Designing a minibinder for a STAS/SEC14 domain protein

The surface this binder covers is a patchwork of loops and short stretches of helix, mixing charged and hydrophobic side chains. It belongs to a STAS/SEC14 domain-containing protein from Corallincola, and the 89-residue minibinder meets it mainly with its second and third helices. All structures and binding effects here are computed, so however plausible, none is a measurement.

Target sequence: MREHGEFSLTRQGRLLRFRVKGALNLQTVQHSFDAFKQLVAQLGGQTWCCVSDIREWELFTPECLVLAQEINLWCHANGLTHEAVIVSHALMESISKKARPEEHLVATRYFTNEFDANAWLAEANCACSDQTECCAVGG

Starting binder: HRREERRRIRREARRLMRRARRLLRRLDRRAGSADHEDREYIRQLRENAYLFMRELDKFIAGRGSVSTGRFALFMLRRIVRRMERFLDD

Predicted starting complex, target first:
């Protein structure tokens, strides 16, 4: 019996919220990439910010981490300026850093709760209070 | 409290790691006849189990915080449950 994990991605204005859960396989990570492309296209070239909640991310493979690096490079090339990563523990922070390229071009910070993550993005002028646009993709 | 918590985590970690090692050997045997998807899942379970077992080894040796030991124990329990479920299939 195999698990493939889950993700969700939503967009509210220029702010994307990414959540992952469980044991992600390569196919699910690829589907998340497709979701990012779809929602980022809706921005019409605007810069954007992301909250990445990985508190429920449990299992990964080297192949998934490599693909995640590609996704992160794509995100930066396509307007991502700030990313707040929510982790359950500092050990997961070190693992999550392996999913980002060695040259760090996106302003990325790690938090253990959503409140602090949102506060940082608000300070960085990344907060979007426009709640009229809501798009969601799951996988 | 803190000394007692560290002792509790150490005892549980030793027990859980012994169980994990037994399950990993069973997974290795299952991998010999598994299809590619199951072999990939077995590899995923192995890599992550070893990651948290290494953290628990550090904790048992007196390194690392109670917080890190508790978290590694929590994560390894989840992995062990997955290994058990997989092998029961």
């Amino acid at each position: 019996m195999r698990e493939h994990g889950e993700f969700s991605l939503t967009r509210q204005g220029r702010l994307l919220r990414f959540r992952v859960k469980g044991a992600l396989n390569l196919q699910t990570v690829q589907h998340s990439f497709d979701a990012f492309k779809q929602l980022v296209a809706q921005l019409g070239g605007q810069t954007w910010c992301c909250v990445s909640d990985i508190r429920e991310w449990e299992l990964f493979t080297p192949e998934c981490l490599v693909l995640a690096q590609e996704i992160n490079l794509w995100c930066h090339a396509n307007g991502l300026t700030h990313e707040a990563v929510i982790v359950s523990h500092a050990l997961m922070e070190s693992i999550s850093k392996k999913a980002r390229p060695e040259e760090h071009l996106v302003a990325t910070r790690y938090f253990t709760n959503e409140f602090d993550a949102n506060a940082w993005l608000a300070e960085a002028n990344c907060a979007c209070s426009d709640q009229t646009e809501c798009c969601a993709v799951g996988g | 409290h803190r000394r007692e918590e560290r002792r509790r985590i150490r005892r549980e970690a030793r027990r859980l790691m012994r169980r994990a090692r037994r399950l990993l050997r069973r997974l290795d045997r299952r991998a010999g006849s598994a299809d590619h998807e199951d072999r990939e899942y077995i590899r995923q379970l192995r890599e992550n189990a070893y990651l948290f077992m290494r953290e628990l080894d550090k904790f048992i040796a007196g390194r690392g915080s109670v917080s890190t030991g508790r978290f590694a124990l929590f994560m390894l329990r989840r992995i062990v449950r997955r290994m058990e479920r997989f092998l029961d299939d």

Every change is in the binder. Each mutant is built from and compared with the baseline, the best design so far.

Problem: Glu37 pairs with the target's Arg2, while Arg82 forms salt bridges with target Glu3 and Glu58 and rests against Leu59. What do Glu37Met and Arg82Pro do together?

Solution: They are expected to hurt badly, and no reliable complex emerges. Both remove charge pairs, and proline probably disrupts the third helix, but their shares cannot be separated.

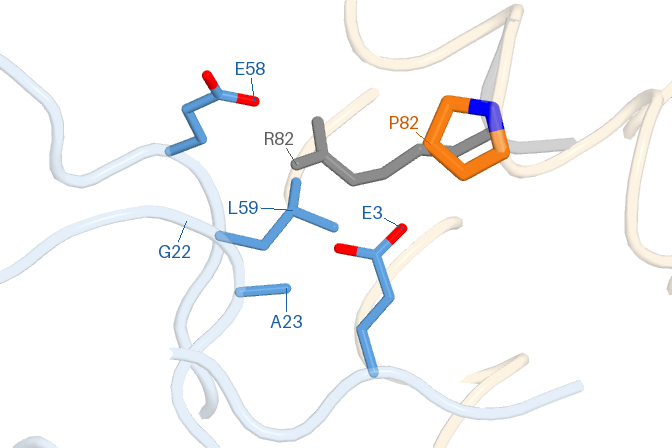
Arg82Pro near target Glu3, Glu58 and Leu59, with the old side chain gray, the new one orange and target residues blue. The close-ups each come from a single predicted structure, whose polar contacts are dashed; the description keeps to bonds found in a majority of the models.

Problem: Leu51 lies against target Phe60 and Ile95, and Asp89 hydrogen-bonds to the backbone of target Met1. How does Leu51Ser with Asp89Glu fare?

Solution: The pair is predicted to impair binding. Glu89 gains a salt bridge with target Arg2, but Ser51 makes no lasting contact. The lost hydrophobic packing is the likelier cause.

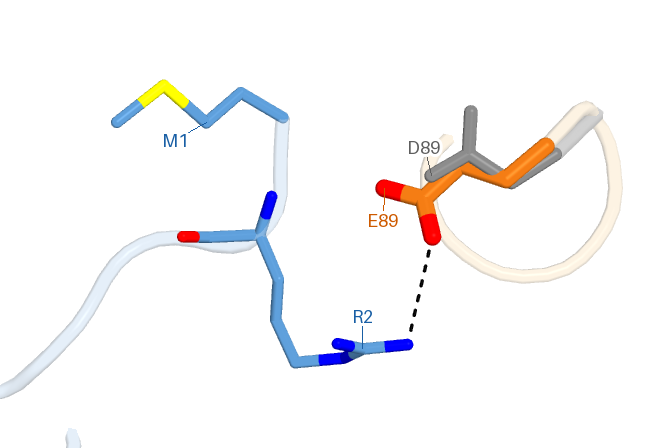
Asp89Glu beside target Met1 and Arg2.

Problem: Ser67 hydrogen-bonds to target His89. What comes of Ser67Asp?

Solution: Predicted binding is about the same. Aspartate keeps the hydrogen bond, so either polar group seems to serve. The baseline stays.

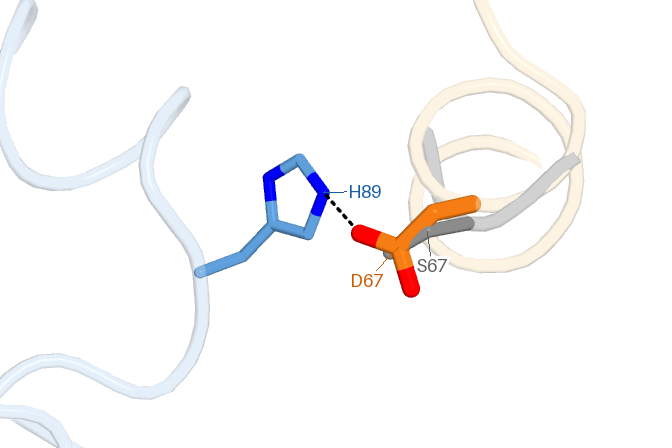
Ser67Asp beside target His89.

Problem: Glu40 sits near the like charge of target Glu63, and Glu55 touches target Leu91. What about Glu40Gln with Glu55His?

Solution: Little difference is expected, and neither change is kept. Gln40 has no stable partner, His55 still touches Leu91, and binder Leu51 loses target Ile95. Any relief of repulsion may be small or offset.

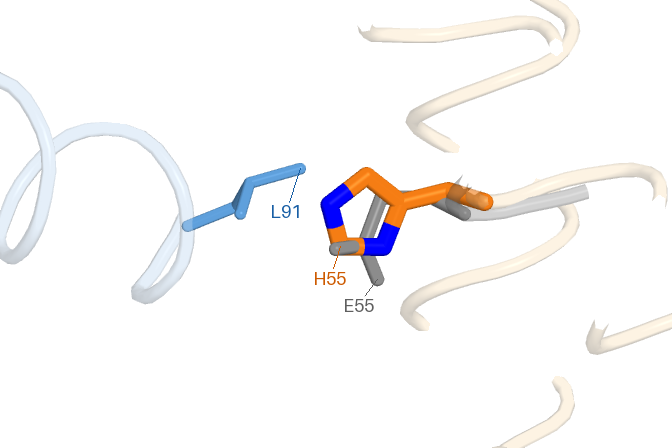
Glu55His beside target Leu91.

Problem: Tyr41 hydrogen-bonds to target Glu3, one of Arg82's two acidic partners. What follows from Tyr41Ser with Arg82Phe?

Solution: This mutant is expected to hurt. The binder shifts, with Phe82 lying along target residues Leu59 to Pro62 and Ser41 only grazing Pro62. Binder Gln44 also loses its hydrogen bond to the target. The new packing apparently cannot replace the lost polar links.

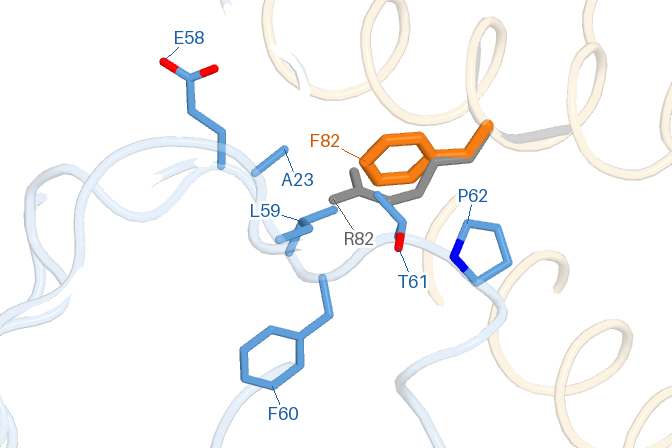
Arg82Phe with target Glu58, Leu59, Phe60, Thr61 and Pro62.

Problem: Arg78 makes only glancing contact with target Glu58. What is the effect of Arg78Glu?

Solution: It is predicted to impair binding severely, leaving no dependable docking arrangement. A negative charge beside Glu58 probably repels it, which shows how charge can matter even where contact is light.

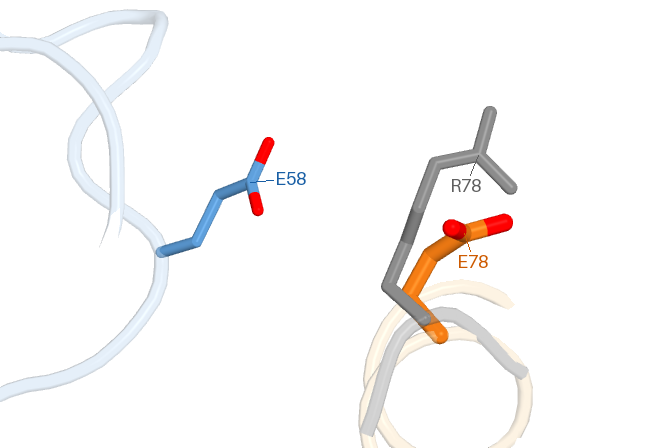
Arg78Glu near target Glu58.

Problem: Arg82 reaches target Glu3, Glu58 and Leu59. How does Arg82Ile do alone?

Solution: It is expected to hurt greatly, and the binder cannot be placed with confidence. Isoleucine is hydrophobic enough for Leu59, but it cannot pair with the glutamates, which likely explains the loss.

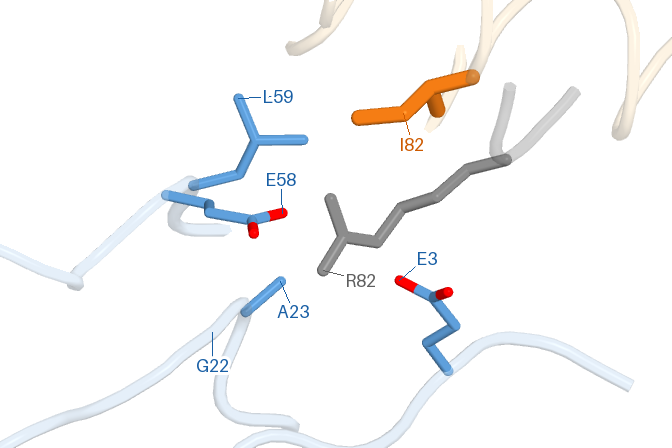
Arg82Ile near target Glu3, Glu58 and Leu59.

Problem: Tyr41 bonds to target Glu3, and Thr68 touches target His89. What happens when Tyr41Phe and Thr68Val remove both hydroxyls?

Solution: Together they are predicted to impair binding. Phe41 gives up the hydrogen bond and leans on target Arg2, while Val68 still meets His89. Either change could be responsible.

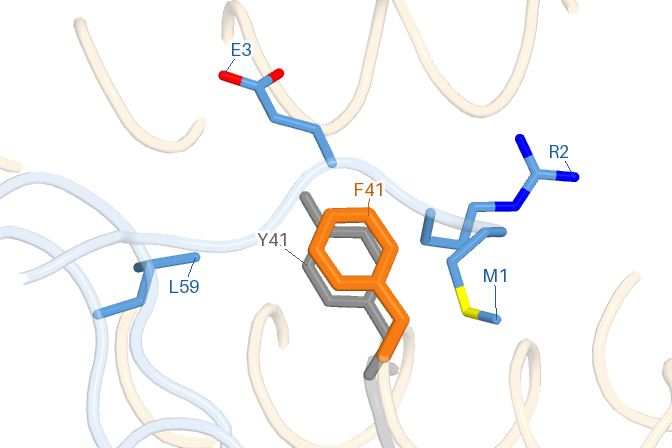
Tyr41Phe among target Met1, Arg2, Glu3 and Leu59.

Problem: Glu47 rests against target Pro62. What does Glu47Tyr bring?

Solution: It is predicted to improve binding and becomes the baseline. Tyrosine covers target Phe60 as well as Pro62, although binder Arg43 loses its salt bridge with target Glu63. An aromatic ring plausibly suits this nonpolar patch better than a carboxylate.

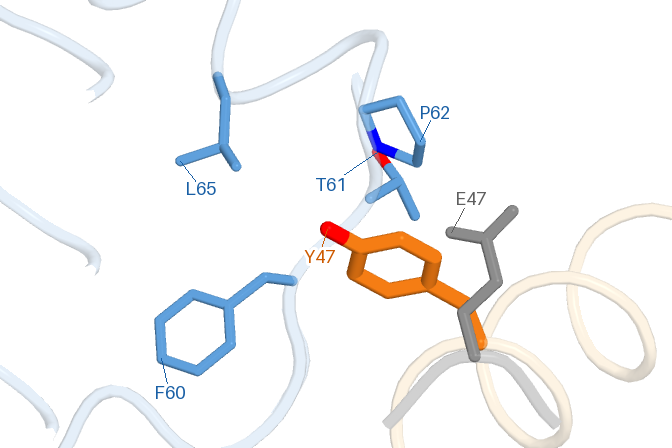
Glu47Tyr with target Phe60, Thr61, Pro62 and Leu65.

Problem: In this baseline, Arg85 just brushes target Glu3. How does Arg85Glu compare?

Solution: Predicted binding hardly moves, so arginine stays. Glu85 makes no regular contact, and binder Tyr41 and Arg82 loosen their hold on Glu3. This position may be peripheral enough to tolerate a charge reversal.

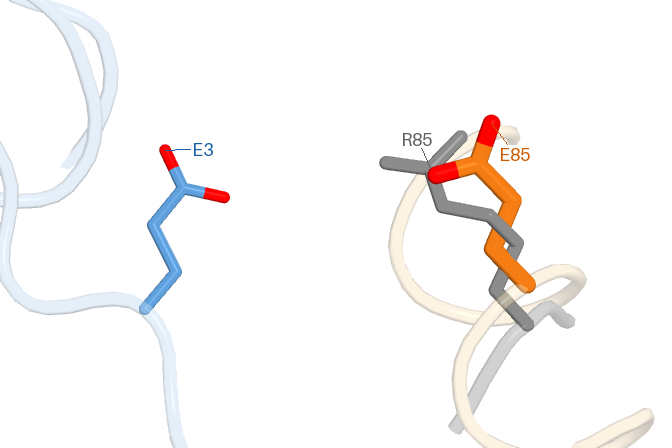
Arg85Glu near target Glu3.

Problem: Gln44 hydrogen-bonds to the backbone of target Leu24 and touches Leu59 and Thr61. Phe71 covers target His89, Leu91 and Met92. What results from Gln44Ser with Phe71Ile?

Solution: The combination is expected to hurt considerably. Ser44 only skims the target, Ile71 retains just His89, and binder Ser67 loses its bonds to that histidine. Uncovering Leu91 and Met92 is a plausible cause, though neither change is isolated.

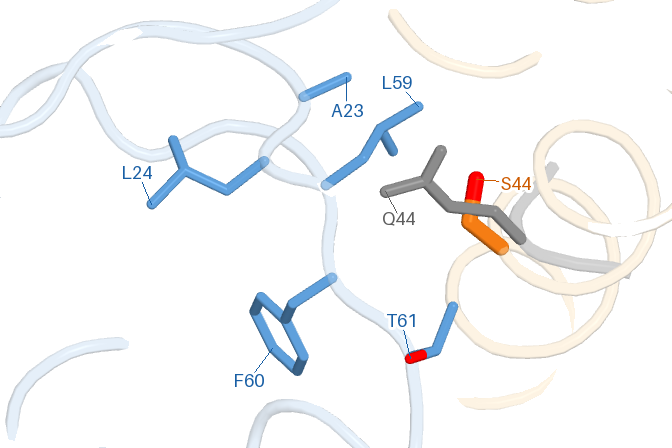
Gln44Ser near target Leu24, Leu59, Phe60 and Thr61.

Problem: Tyr47 covers target Phe60 and Pro62, and Phe71 covers target His89, Leu91 and Met92. What do Tyr47Asp and Phe71Leu do?

Solution: They are predicted to impair binding sharply, with no trustworthy complex. Removing rings from both hydrophobic patches probably costs too much packing, but the blame cannot be divided.

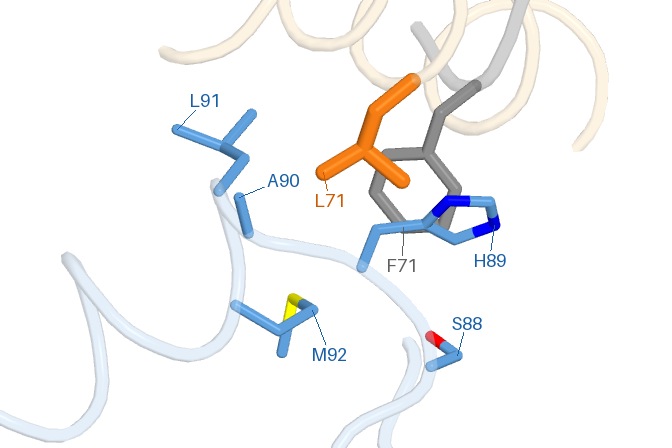
Phe71Leu near target His89, Leu91 and Met92.

Problem: Tyr41 now touches target Arg2 as well as bonding to Glu3. What does Tyr41Phe do by itself?

Solution: No real difference is expected, and tyrosine stays. Phenylalanine lies against both residues, so the hydroxyl looks dispensable. This casts suspicion on Thr68Val in the earlier pair, although the baseline then was different.

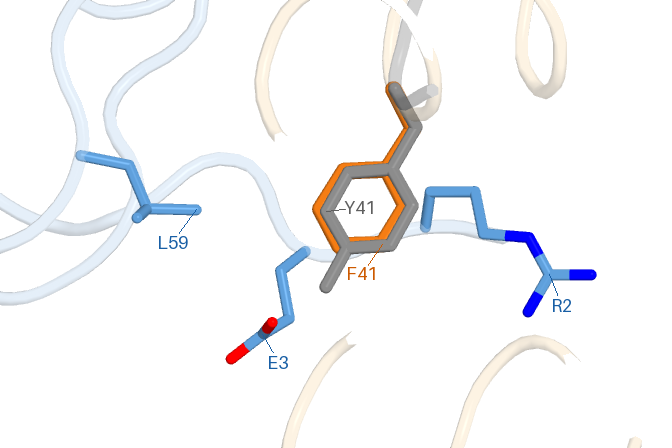
Tyr41Phe with target Arg2, Glu3 and Leu59.

Problem: Ile79 sits against target Leu59. How does Ile79Thr fare?

Solution: It is expected to hurt. Threonine scarcely reaches Leu59, and binder Tyr41 and Arg82 lose some contact with target Glu3. A smaller, more polar side chain is likely a poorer cover for leucine.

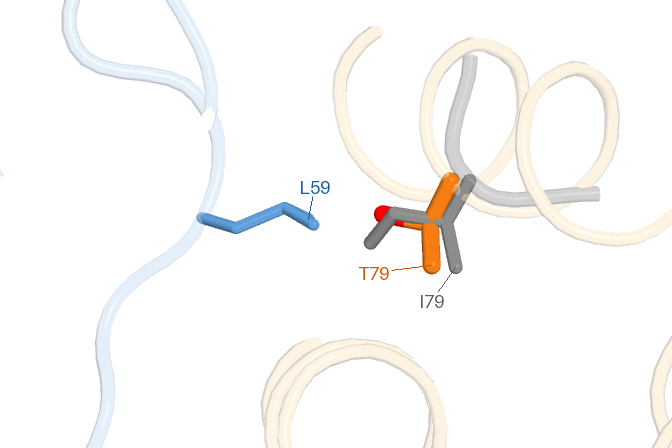
Ile79Thr beside target Leu59.

Problem: Asn48 touches target Leu59 and Phe60 and hydrogen-bonds to the Phe60 backbone. What is the effect of Asn48Leu?

Solution: The change is predicted to impair binding. Leucine keeps both neighbors but cannot form the hydrogen bond. Binder Thr68 and Met75 lose their target contacts while Asp35 and Glu40 gain some. Leucine may fit awkwardly, though the contacts do not settle the cause.

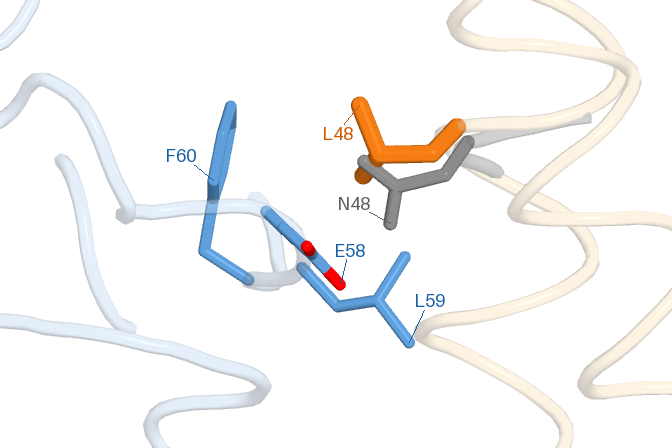
Asn48Leu with target Glu58, Leu59 and Phe60.

Problem: Arg82 pairs with target Glu3 and Glu58 and touches Leu59. What comes of Arg82Lys?

Solution: Predicted binding holds roughly level, and the baseline is retained. Lysine keeps the salt bridges and the Leu59 contact. Set beside the uncharged replacements, this suggests that a long, positive side chain is what counts.

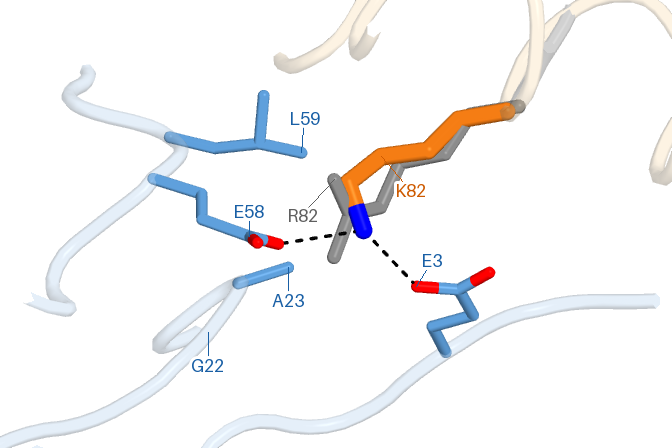
Arg82Lys with target Glu3, Glu58 and Leu59.

Problem: Gln44 and Asn48 hydrogen-bond to the backbones of target Leu24 and Phe60, respectively, and both touch Leu59. What happens with Gln44Ser and Asn48Val?

Solution: The pair is expected to help, and both changes are kept. Those hydrogen bonds go, but Ser44 meets Phe60 and Val48 sits against Leu59 and Phe60. Binder Glu40 gains a bond to the backbone of target Leu26, and Tyr41 reaches target Ala23. Compact side chains may let the helix settle better, though neither can be credited alone. Since Ser44 is acceptable here, Phe71Ile looks the likelier culprit in their earlier pairing.

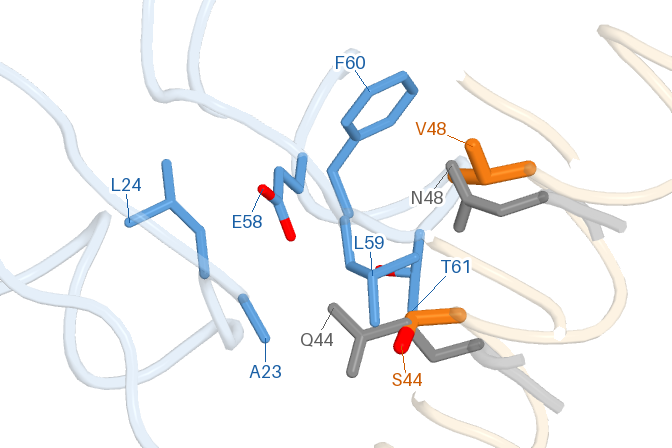
Gln44Ser and Asn48Val with target Leu24, Leu59, Phe60 and Thr61.

The best design overall carries Gln44Ser, Glu47Tyr and Asn48Val. It is predicted to bind far better than the start, with a confidently modelled interface.

Final binder: HRREERRRIRREARRLMRRARRLLRRLDRRAGSADHEDREYIRSLRYVAYLFMRELDKFIAGRGSVSTGRFALFMLRRIVRRMERFLDD

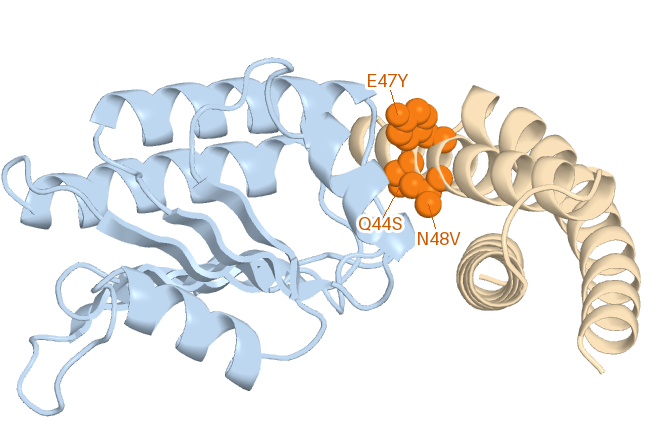
The final complex, with the target pale blue, the binder pale orange and the changed side chains as orange spheres.

The predictions favor hydrophobic cover for the target's Leu59, Phe60 and Pro62. That means an aromatic ring at binder position 47, isoleucine over threonine at 79, probably leucine at 51, and the compact pairing of Ser44 with Val48. Over target His89, Leu91 and Met92, they favor keeping Phe71, though it is only ever changed alongside another residue. Serine or aspartate at binder position 67 can bond to His89.

The target's Glu3 and Glu58 call for positive charge: arginine or lysine at binder position 82, and arginine at 78. Position 85 and the hydroxyl of Tyr41 appear more forgiving. The choices to avoid are an acid at 78, an uncharged residue at 82, leucine at 48 beside Gln44, and small polar replacements for the binder's hydrophobic contacts.